The target was an ACT domain-containing protein from Methylococcales.

Target sequence: MRLPIIITASSNDHLLNNIMQFFLTQKVHISNVTLHTASDATATLLLSVHITDIQQLESLLEKALHLTGIINATRKK

Starting antibody Fv, numbered sequentially along each chain: VH: EVQLVQSGAEVKKPGESLKISCKGSGYNFGYYNVGWVRQMPGKGLEWMGFILPGVSYTNYAPSFQGQVTISADKSISTAYLQWSSLKASDTAMYYCARDIGKDFENALESWGQGTLVTVSS VL: DIQMTQSPSSLSASVGDRVTITCRASQSIEDDLAWYQQKPGKAPKLLIYAASTLQSGVPSRFSGSGSGTDFTLTISSLQPEDFATYYCQQWYGRYQTFGQGTKVEIK

Here is the predicted structure of the unmutated complex.
Amino acid sequence: MRLPIIITASSNDHLLNNIMQFFLTQKVHISNVTLHTASDATATLLLSVHITDIQQLESLLEKALHLTGIINATRKK
Amino acid sequence: EVQLVQSGAEVKKPGESLKISCKGSGYNFGYYNVGWVRQMPGKGLEWMGFILPGVSYTNYAPSFQGQVTISADKSISTAYLQWSSLKASDTAMYYCARDIGKDFENALESWGQGTLVTVSS
Amino acid sequence: DIQMTQSPSSLSASVGDRVTITCRASQSIEDDLAWYQQKPGKAPKLLIYAASTLQSGVPSRFSGSGSGTDFTLTISSLQPEDFATYYCQQWYGRYQTFGQGTKVEIK
């Protein structure tokens, strides 16, 4: 199951890289990633993530919200 | 204007290392995926993988994982494709291409001119 | 992994002909499909993305259709500059894959 995810975070390169590493440790596959700068303080990551079910996604997003620099992490739609 | 300019053709022997480059201009290099595509002589296109330079995230197609290294240097807007030990079967044209960069839509919008790599004894 | 099968592998056509090339995915890819044109000795060129969206600067005689598993590239009136090899590429899977290509030749 491929799902689109939107992550808003601080535009600090180290924090953004740590967020990407988080998804790698969660046994999820990222088939695509796009980076936008929404302002000089925030950035948006758009991820295409492959997971086994919706409950896996909900657990993943809940864990992501606790990462340093995260402002929001939601499924698109 | 978006441009991707690749390094020149290479003639190598089996066992030699090689690093070819793809310099991007006319856009924010860190915000767009740069992909690598192989085309063996007389064959079709093969997706190798990509890098998003802004976060140094790299993804490889399974047949290329562990066979090549994709990297980038943001300070000079350049992506790289690298082999530690070339084989004759690595003889091919190699293209870099920039993703279209639209939200959740993908396509290789801008292409480099290609780098021909020839590996022969 | 998602396999993309193009047909035909090659075809011969005359200037002015309507040409149809198909691409079939081994599983649903929604509309995450791109079409490329490649001439000998040249880099590929993007024609269509999102199955049916025409890339800027691409002539309107090119069109794409389909969703799910079956996709079509149509050239409504073949021009001399359209003799090339055409590739589809899926963007839905864990790993992106190209079709094997369709060579369009002068009859």
């Amino acid at each position: 199951m491929r799902l689109p995810i939107i992550i808003t975070a601080s535009s600090n390169d180290h924090l953004l890289n740590n967020i990407m590493q988080f998804f790698l440790t969660q046994k999820v596959h990222i088939s695509n990633v796009t980076l936008h700068t929404a302002s000089d303080a925030t950035a948006t990551l758009l991820l295409s993530v492959h997971i086994t079910d919706i409950q896996q996604l909900e657990s993943l997003l809940e864990k992501a919200l606790h990462l340093t620099g995260i402002i929001n992490a939601t499924r698109k739609k | 204007e978006v441009q991707l300019v690749q390094s020149g053709a290479e003639v190598k022997k089996p066992g030699e290392s090689l690093k070819i480059s793809c310099k991007g201009s006319g856009y924010n290099f860190g915000y767009y995926n740069v992909g690598w595509v192989r085309q063996m002589p007389g064959k079709g296109l093969e997706w190798m993988g990509f890098i998003l330079p802004g976060v140094s995230y790299t993804n490889y197609a399974p047949s290329f994982q562990g066979q090549v290294t994709i990297s980038a240097d943001k300070s000079i807007s350049t992506a790289y494709l690298q082999w530690s030990s070339l084989k004759a079967s690595d003889t091919a044209m190699y293209y870099c291409a920039r993703d279209i960069g639209k939200d959740f839509e993908n396509a290789l919008e801008s292409w480099g001119q290609g780098t021909l790599v020839t590996v022969s004894s | 992994d998602i396999q993309m099968t193009q047909s035909p592998s090659s075809l011969s056509a005359s200037v002015g002909d309507r040409v149809t090339i198909t691409c079939r995915a081994s599983q649903s890819i929604e509309d995450d499909l791109a079409w490329y044109q490649q001439k000998p000795g040249k880099a590929p060129k993007l024609l269509i993305y999102a199955a049916s969206t025409l890339q800027s600067g691409v002539p309107s005689r090119f069109s794409g259709s389909g969703s799910g598993t079956d996709f079509t590239l149509t050239i409504s009136s073949l021009q001399p500059e359209d003799f090339a090899t055409y590739y589809c590429q899926q963007w839905y899977g864990r790993y992106q894959t190209f079709g094997q290509g369709t060579k369009v030749e002068i009859k």

All structures and effects on binding were predicted by computer, and none was measured.

## Mutant 1: VH 33 and 55

Variant VH Asn33Thr/Val55His was predicted to be strongly affinity-lowering. In the incumbent, the best design so far, Asn33 of CDR-H1 hydrogen-bonded to the target's Asn32 and Val33 backbone, while Val55 of CDR-H2 lay against the target's helical Leu16 and Met20. The mutant could not be placed reliably. Threonine may have been too short, or histidine too bulky and polar, but their effects could not be separated.

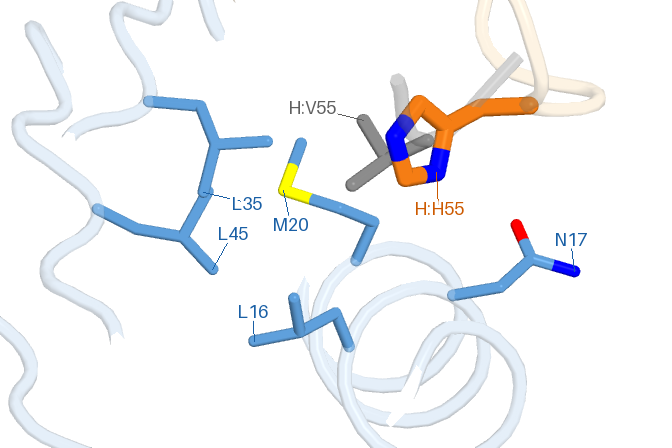
VH Val55His overlaid on the incumbent's pose near target Leu16, Asn17 and Met20, with the old side chain gray, the new one orange and target residues blue. Dashes in these pictures mark polar contacts in a single prediction; the description keeps to bonds found in a majority of the models.

## Mutant 2: VH 31 and 52

VH Tyr31Phe/Leu52Ile was classified by prediction as sharply affinity-reducing. Tyr31 had rested on the target's Leu35 and Thr37, hydrogen-bonding to the latter, and Leu52 had covered target Val33 and Thr34. Again no dependable pose emerged. Both replacements looked conservative, yet one removed a hydroxyl and the other moved a branch closer to the backbone, and either could have spoiled a close fit.

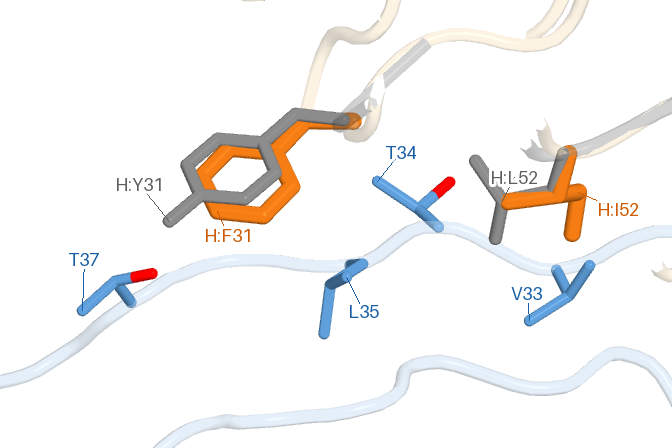
VH Tyr31Phe/Leu52Ile overlaid on the incumbent's pose beside target Val33, Thr34, Leu35 and Thr37.

## Mutant 3: VH 57 and 102

Engineered into the incumbent, VH Tyr57Phe/Lys102Leu tightened predicted binding, and both replacements were carried forward. Phe57 kept tyrosine's packing against the target's Met20, Leu24, Ile30 and Val33, although hydrogen bonds from VH Tyr57 and Asn59 to the target's Ile30 backbone disappeared. In CDR-H3, Lys102 had made no stable contact, and Leu102 only grazed target Thr34. A plain ring may have suited the greasy patch, or removing the lysine may have helped.

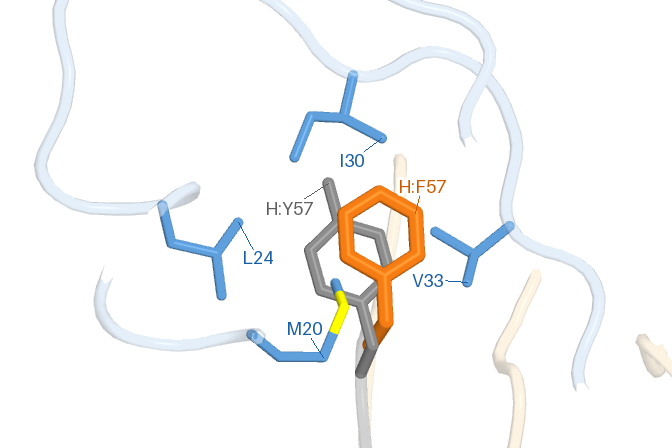
VH Tyr57Phe among target Met20, Leu24, Ile30 and Val33.

## Mutant 4: VH 52

The computed effect of VH Leu52Gln on binding was detrimental. Glutamine still lay against the target's Val33, and VH Asn59 regained its bond to the target's Ile30 backbone. A polar amide was probably a poorer partner than leucine for valine's methyl groups.

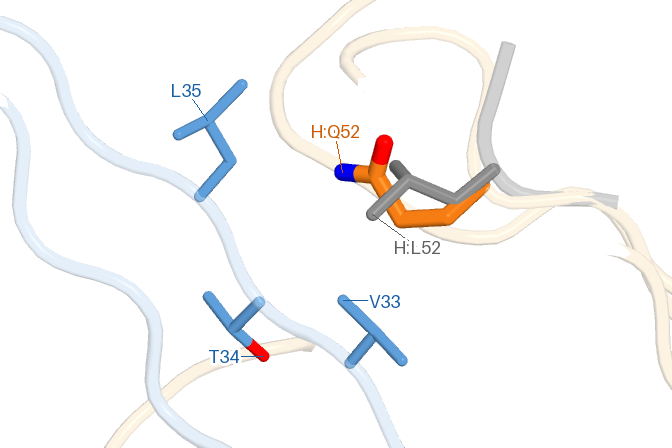
VH Leu52Gln beside target Val33, Thr34 and Leu35.

## Mutant 5: VH 33

With VH Asn33Asp, the binder was expected to rank far below the incumbent. No reliable pose remained to show what became of the bonds to the target's Asn32 and Val33 backbone. Aspartate resembles asparagine in shape, but is charged and lacks its side-chain hydrogen-bond donor, so this site probably needed the neutral amide.

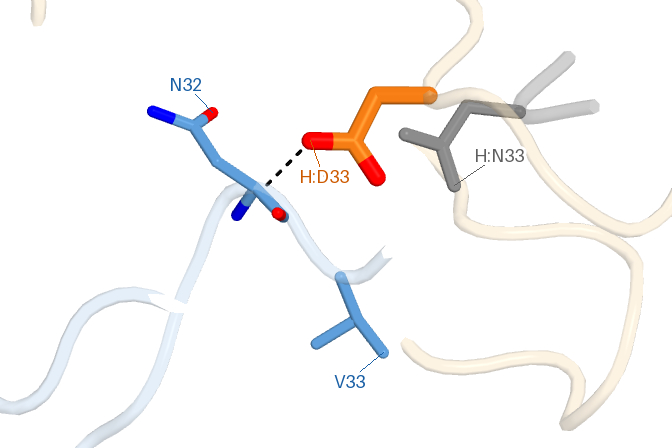
VH Asn33Asp at target Asn32 and Val33.

## Mutant 6: VH 103 and VL 32

Variant VH Asp103Leu with VL Asp32Glu was modelled as strongly affinity-lowering. Leu103 kept contact with the target's Leu46, reached its Thr44 and formed a backbone hydrogen bond with its Thr34, but gave up aspartate's bond to target His36. VL Glu32 preserved the salt bridge to target Arg2. Elsewhere, VH Asn33, Phe50 and Phe104 lost contacts with target Asn32, Ser31 and Pro4, respectively, suggesting that the disturbance had spread across the interface.

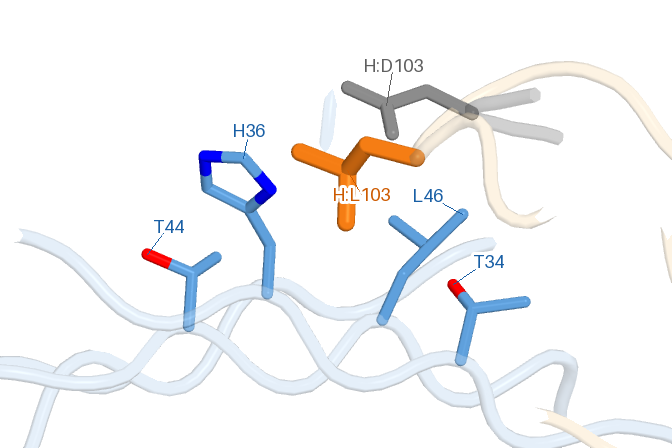
VH Asp103Leu among target Thr34, His36, Thr44 and Leu46.

## Mutant 7: VH 52

VH Leu52Trp fell into the predicted affinity-reducing class. The indole extended beyond the target's Val33 to its Met20, Leu35 and Leu45, while VH Val55 gained contact with target Asn17 and VH Asn59 bonded to the target's Ile30 backbone. These gains did not explain the decline, though the large ring may have fitted awkwardly.

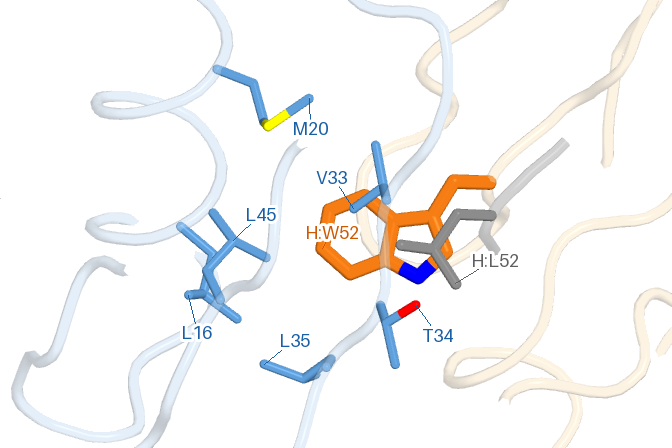
VH Leu52Trp near target Met20, Val33, Leu35 and Leu45.

## Mutant 8: VH 106 and VL 95

Introducing VH Asn106Thr with VL Tyr95Glu loosened predicted binding. Asn106 had hydrogen-bonded to the target's Asn32, which threonine scarcely reached. In CDR-L3, Tyr95 had leaned on target His29, whereas glutamate found no lasting partner. Each replacement cost an interaction, so neither could be singled out.

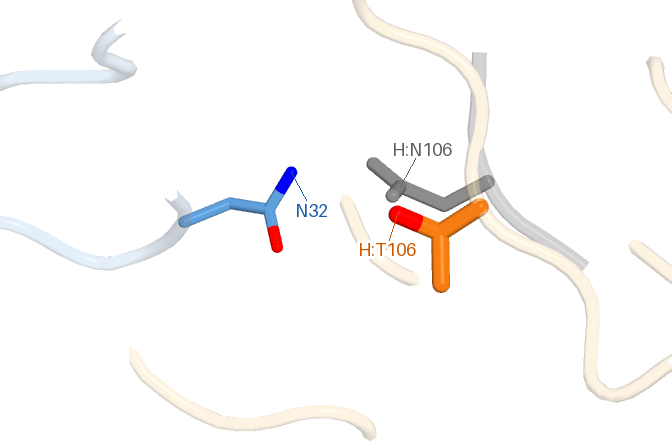
VH Asn106Thr beside target Asn32.

## Mutant 9: VH 59

The modelled effect of VH Asn59Tyr on binding was unfavorable. In the incumbent, Asn59 bonded to the target's Ser31 backbone. Tyrosine instead bonded to target His29 and packed against that residue and Ser31. A compact amide engaging the strand's backbone apparently served better than a ring lying over it.

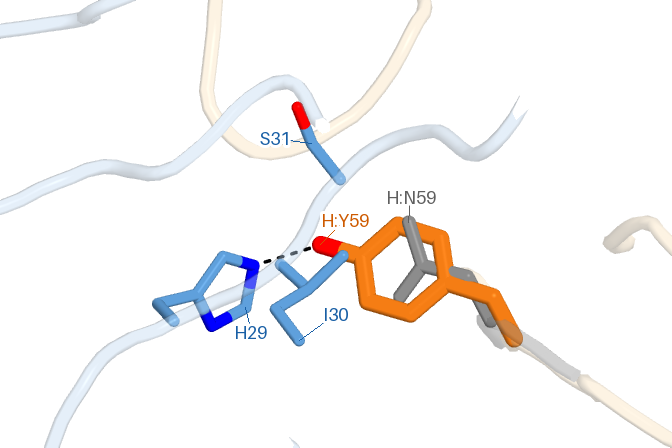
VH Asn59Tyr along target His29, Ile30 and Ser31.

## Mutant 10: VL 93

With VL Gly93Gln, the binder fell far below the incumbent in predicted binding. Both residues merely brushed the target's Ser31 and His50, but the neighbors changed. VL Arg94 gained packing on target Ser31 and lost its backbone bond to target His29, while VL Tyr95 left that histidine and VH Phe50 left the serine. Glycine probably allowed a CDR-L3 conformation that larger residues could not readily adopt.

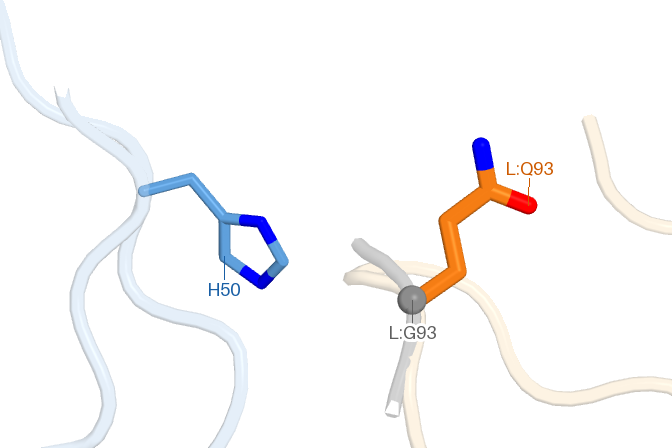
VL Gly93Gln near target His50.

## Mutant 11: VL 32

Variant VL Asp32Arg was computed to be strongly affinity-lowering. The replacement turned a salt bridge with the target's Arg2 into a close approach of positive charges. The bridge from VL Glu30 to Arg2 also broke, and VH Phe104 left target Ile6, although VH Asn106 gained packing on target Asn32. Repulsion at this acidic stretch of CDR-L1 was the likely cause.

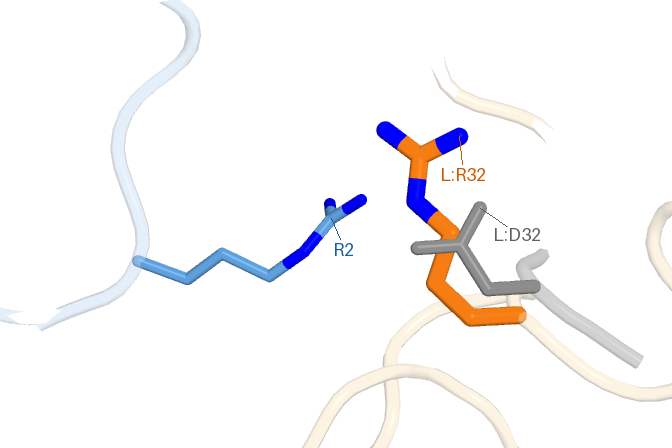
VL Asp32Arg facing target Arg2.

## Mutant 12: VH 106 and VL 91

VH Asn106Pro with VL Trp91His was classified by prediction as affinity-enhancing and became the incumbent. Proline packed against the target's Asn32 where asparagine had hydrogen-bonded. His91 only skimmed target Arg2, losing the backbone bond made by Trp91, and VH Phe104 lost contact with target Ile6. The contacts did not account for the gain. Proline may have stiffened CDR-H3, or the smaller histidine may have relieved crowding.

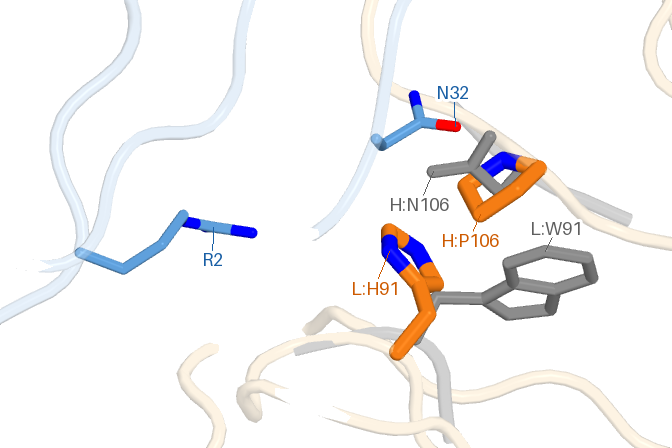
VH Asn106Pro and VL Trp91His with target Arg2 and Asn32.

## Mutant 13: VH 52 and VL 93

Engineered into the incumbent, VH Leu52Ile with VL Gly93Glu greatly loosened predicted binding. Leu52 had packed against the target's Val33, and Gly93 had lightly touched its Ser31 and His50, but the mutant had no trustworthy pose. Losing glycine could have sufficed, given mutant 10. Isoleucine also remained suspect after mutant 2, though it had not been tested alone.

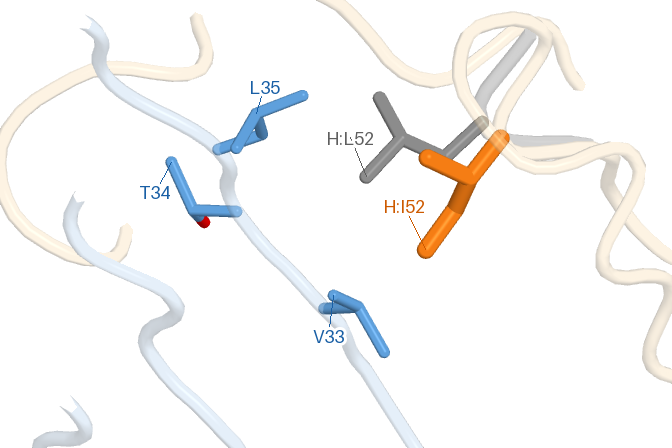
VH Leu52Ile overlaid on the incumbent's pose beside target Val33, Thr34 and Leu35.

## Mutant 14: VH 57

The predicted effect of VH Phe57Leu on binding was severely detrimental. Phe57 had spanned the target's helical Met20 and Leu24 and its strand residues Ile30 and Val33, and with leucine the complex could not be modelled confidently. Since both tyrosine and phenylalanine had supported a pose, this patch probably required a broad aromatic ring rather than hydrophobicity alone.

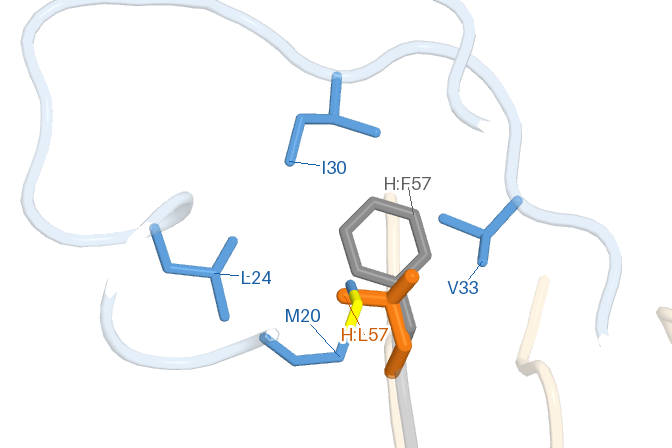
VH Phe57Leu overlaid on the incumbent's pose among target Met20, Leu24, Ile30 and Val33.

## Mutant 15: VH 52 and 104

With VH Leu52Phe/Phe104Val, the binder was expected to rank far below the incumbent. Phe52 added target Leu35 to the existing Val33 contact. Val104 retained the target's Pro4 and Leu46 but no longer reached its Leu47 and Lys76. VH Asp103 exchanged target His36 and Leu46 for a salt bridge with Lys76, and VH Asn59 lost its bond to the target's Ser31 backbone. Valine may have underfilled its site, though extra bulk at VH 52 could also have hurt.

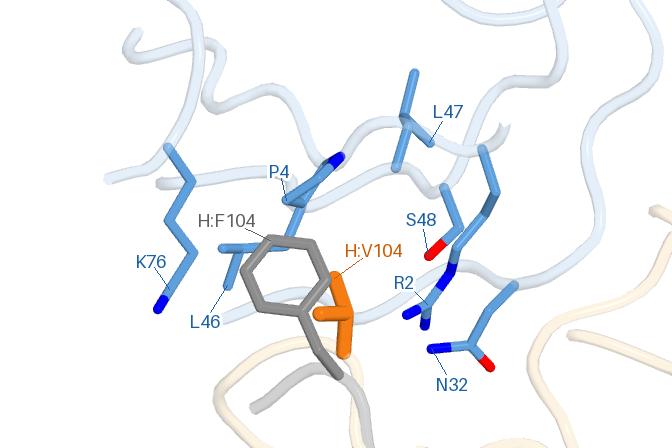
VH Phe104Val near target Pro4, Leu46, Leu47 and Lys76.

## Mutant 16: VH 104 and VL 92

Variant VH Phe104Tyr with VL Tyr92Asn was predicted to be roughly affinity-preserving and was not retained. Tyr104 kept the ring's packing and added a hydrogen bond to the target's Ile5 backbone. Asn92 gave up tyrosine's packing on target Arg2, only grazing that residue and His50. A gain and a loss may have cancelled, or both replacements may have mattered little.

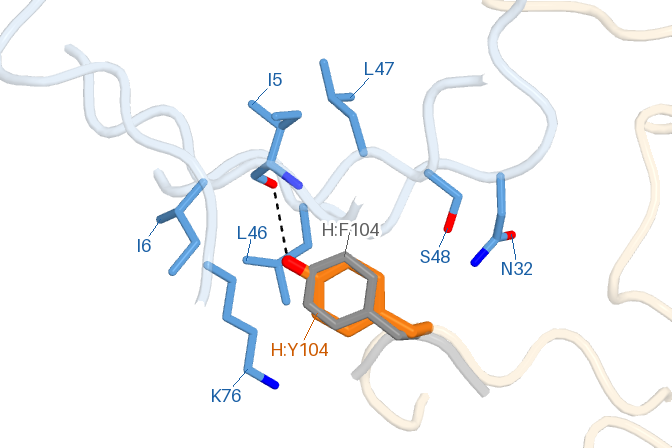
VH Phe104Tyr near target Ile5, Leu46, Leu47 and Lys76.

## Mutant 17: VH 54

VH Gly54Ala entered the predicted affinity-enhancing class and was carried forward. Glycine had brushed the target's Leu35, and alanine lightly touched its Asp13 as well. VH Val55 gained packing on target Asn17 and VH Phe104 gained a backbone bond with target Thr34, while VH Tyr31 lost its bond to target Thr37. With so little direct contact, the methyl group probably acted by settling CDR-H2.

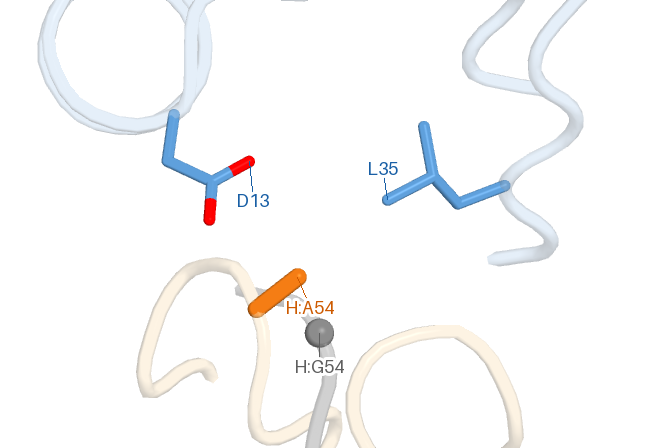
VH Gly54Ala near target Asp13 and Leu35.

## Mutant 18: VL 91 and 94

Introducing VL His91Thr/Arg94Leu greatly loosened predicted binding. In the incumbent, His91 now made a backbone hydrogen bond with the target's Asn32, whereas threonine held no steady contact. Leu94 still packed on target His29 but lost arginine's backbone bond there and its contact with target His50. The pose shifted, VL Tyr95 left target His29, and VH Phe104 lost its bond with target Thr34. Together, the replacements appeared to unseat CDR-L3.

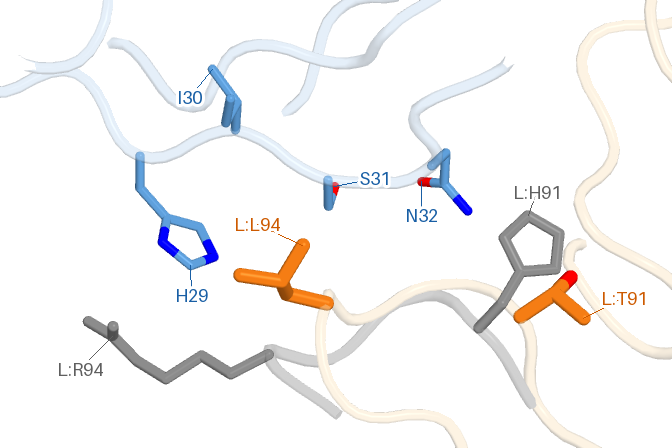
VL His91Thr/Arg94Leu, with the incumbent overlaid on the new pose, along target His29, Ile30, Ser31 and Asn32.

## The design and its target

The best design was mutant 17, which carried VH Gly54Ala/Tyr57Phe/Lys102Leu/Asn106Pro and VL Trp91His. Its interface was modelled confidently, and its predicted binding was far better than that of the starting Fv.

Final sequence: VH: EVQLVQSGAEVKKPGESLKISCKGSGYNFGYYNVGWVRQMPGKGLEWMGFILPAVSFTNYAPSFQGQVTISADKSISTAYLQWSSLKASDTAMYYCARDIGLDFEPALESWGQGTLVTVSS VL: DIQMTQSPSSLSASVGDRVTITCRASQSIEDDLAWYQQKPGKAPKLLIYAASTLQSGVPSRFSGSGSGTDFTLTISSLQPEDFATYYCQQHYGRYQTFGQGTKVEIK

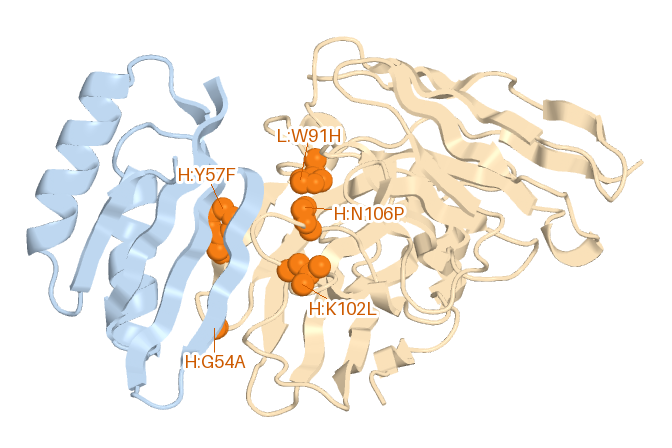
The final complex, with the target pale blue, the binder pale orange and side chains that differed from the start as orange spheres.

The predictions favored aromatic rings at VH 57, over the target's Met20, Leu24, Ile30 and Val33, and at VH 104, against its Pro4, Leu46, Leu47 and Lys76. Between them, the target strand around Ser31 to Val33 was best served by asparagines at VH 33 and 59 and leucine at VH 52. Target Arg2 called for acidic partners at VL 30 and 32. The favored design also kept VH Tyr31 on target Leu35 and Thr37, VH Val55 on the helix, VH Asp103 at target His36, and VL Arg94 and Tyr95 at target His29.

Loop shape appeared to matter too: the predictions preferred glycine at VL 93, alanine at VH 54, and VH Pro106 paired with VL His91. They argued against positive charge facing target Arg2, an acid at VH 33, leucine at VH 57, and bulky rings at VH 52 or 59, even when those rings touched more of the target.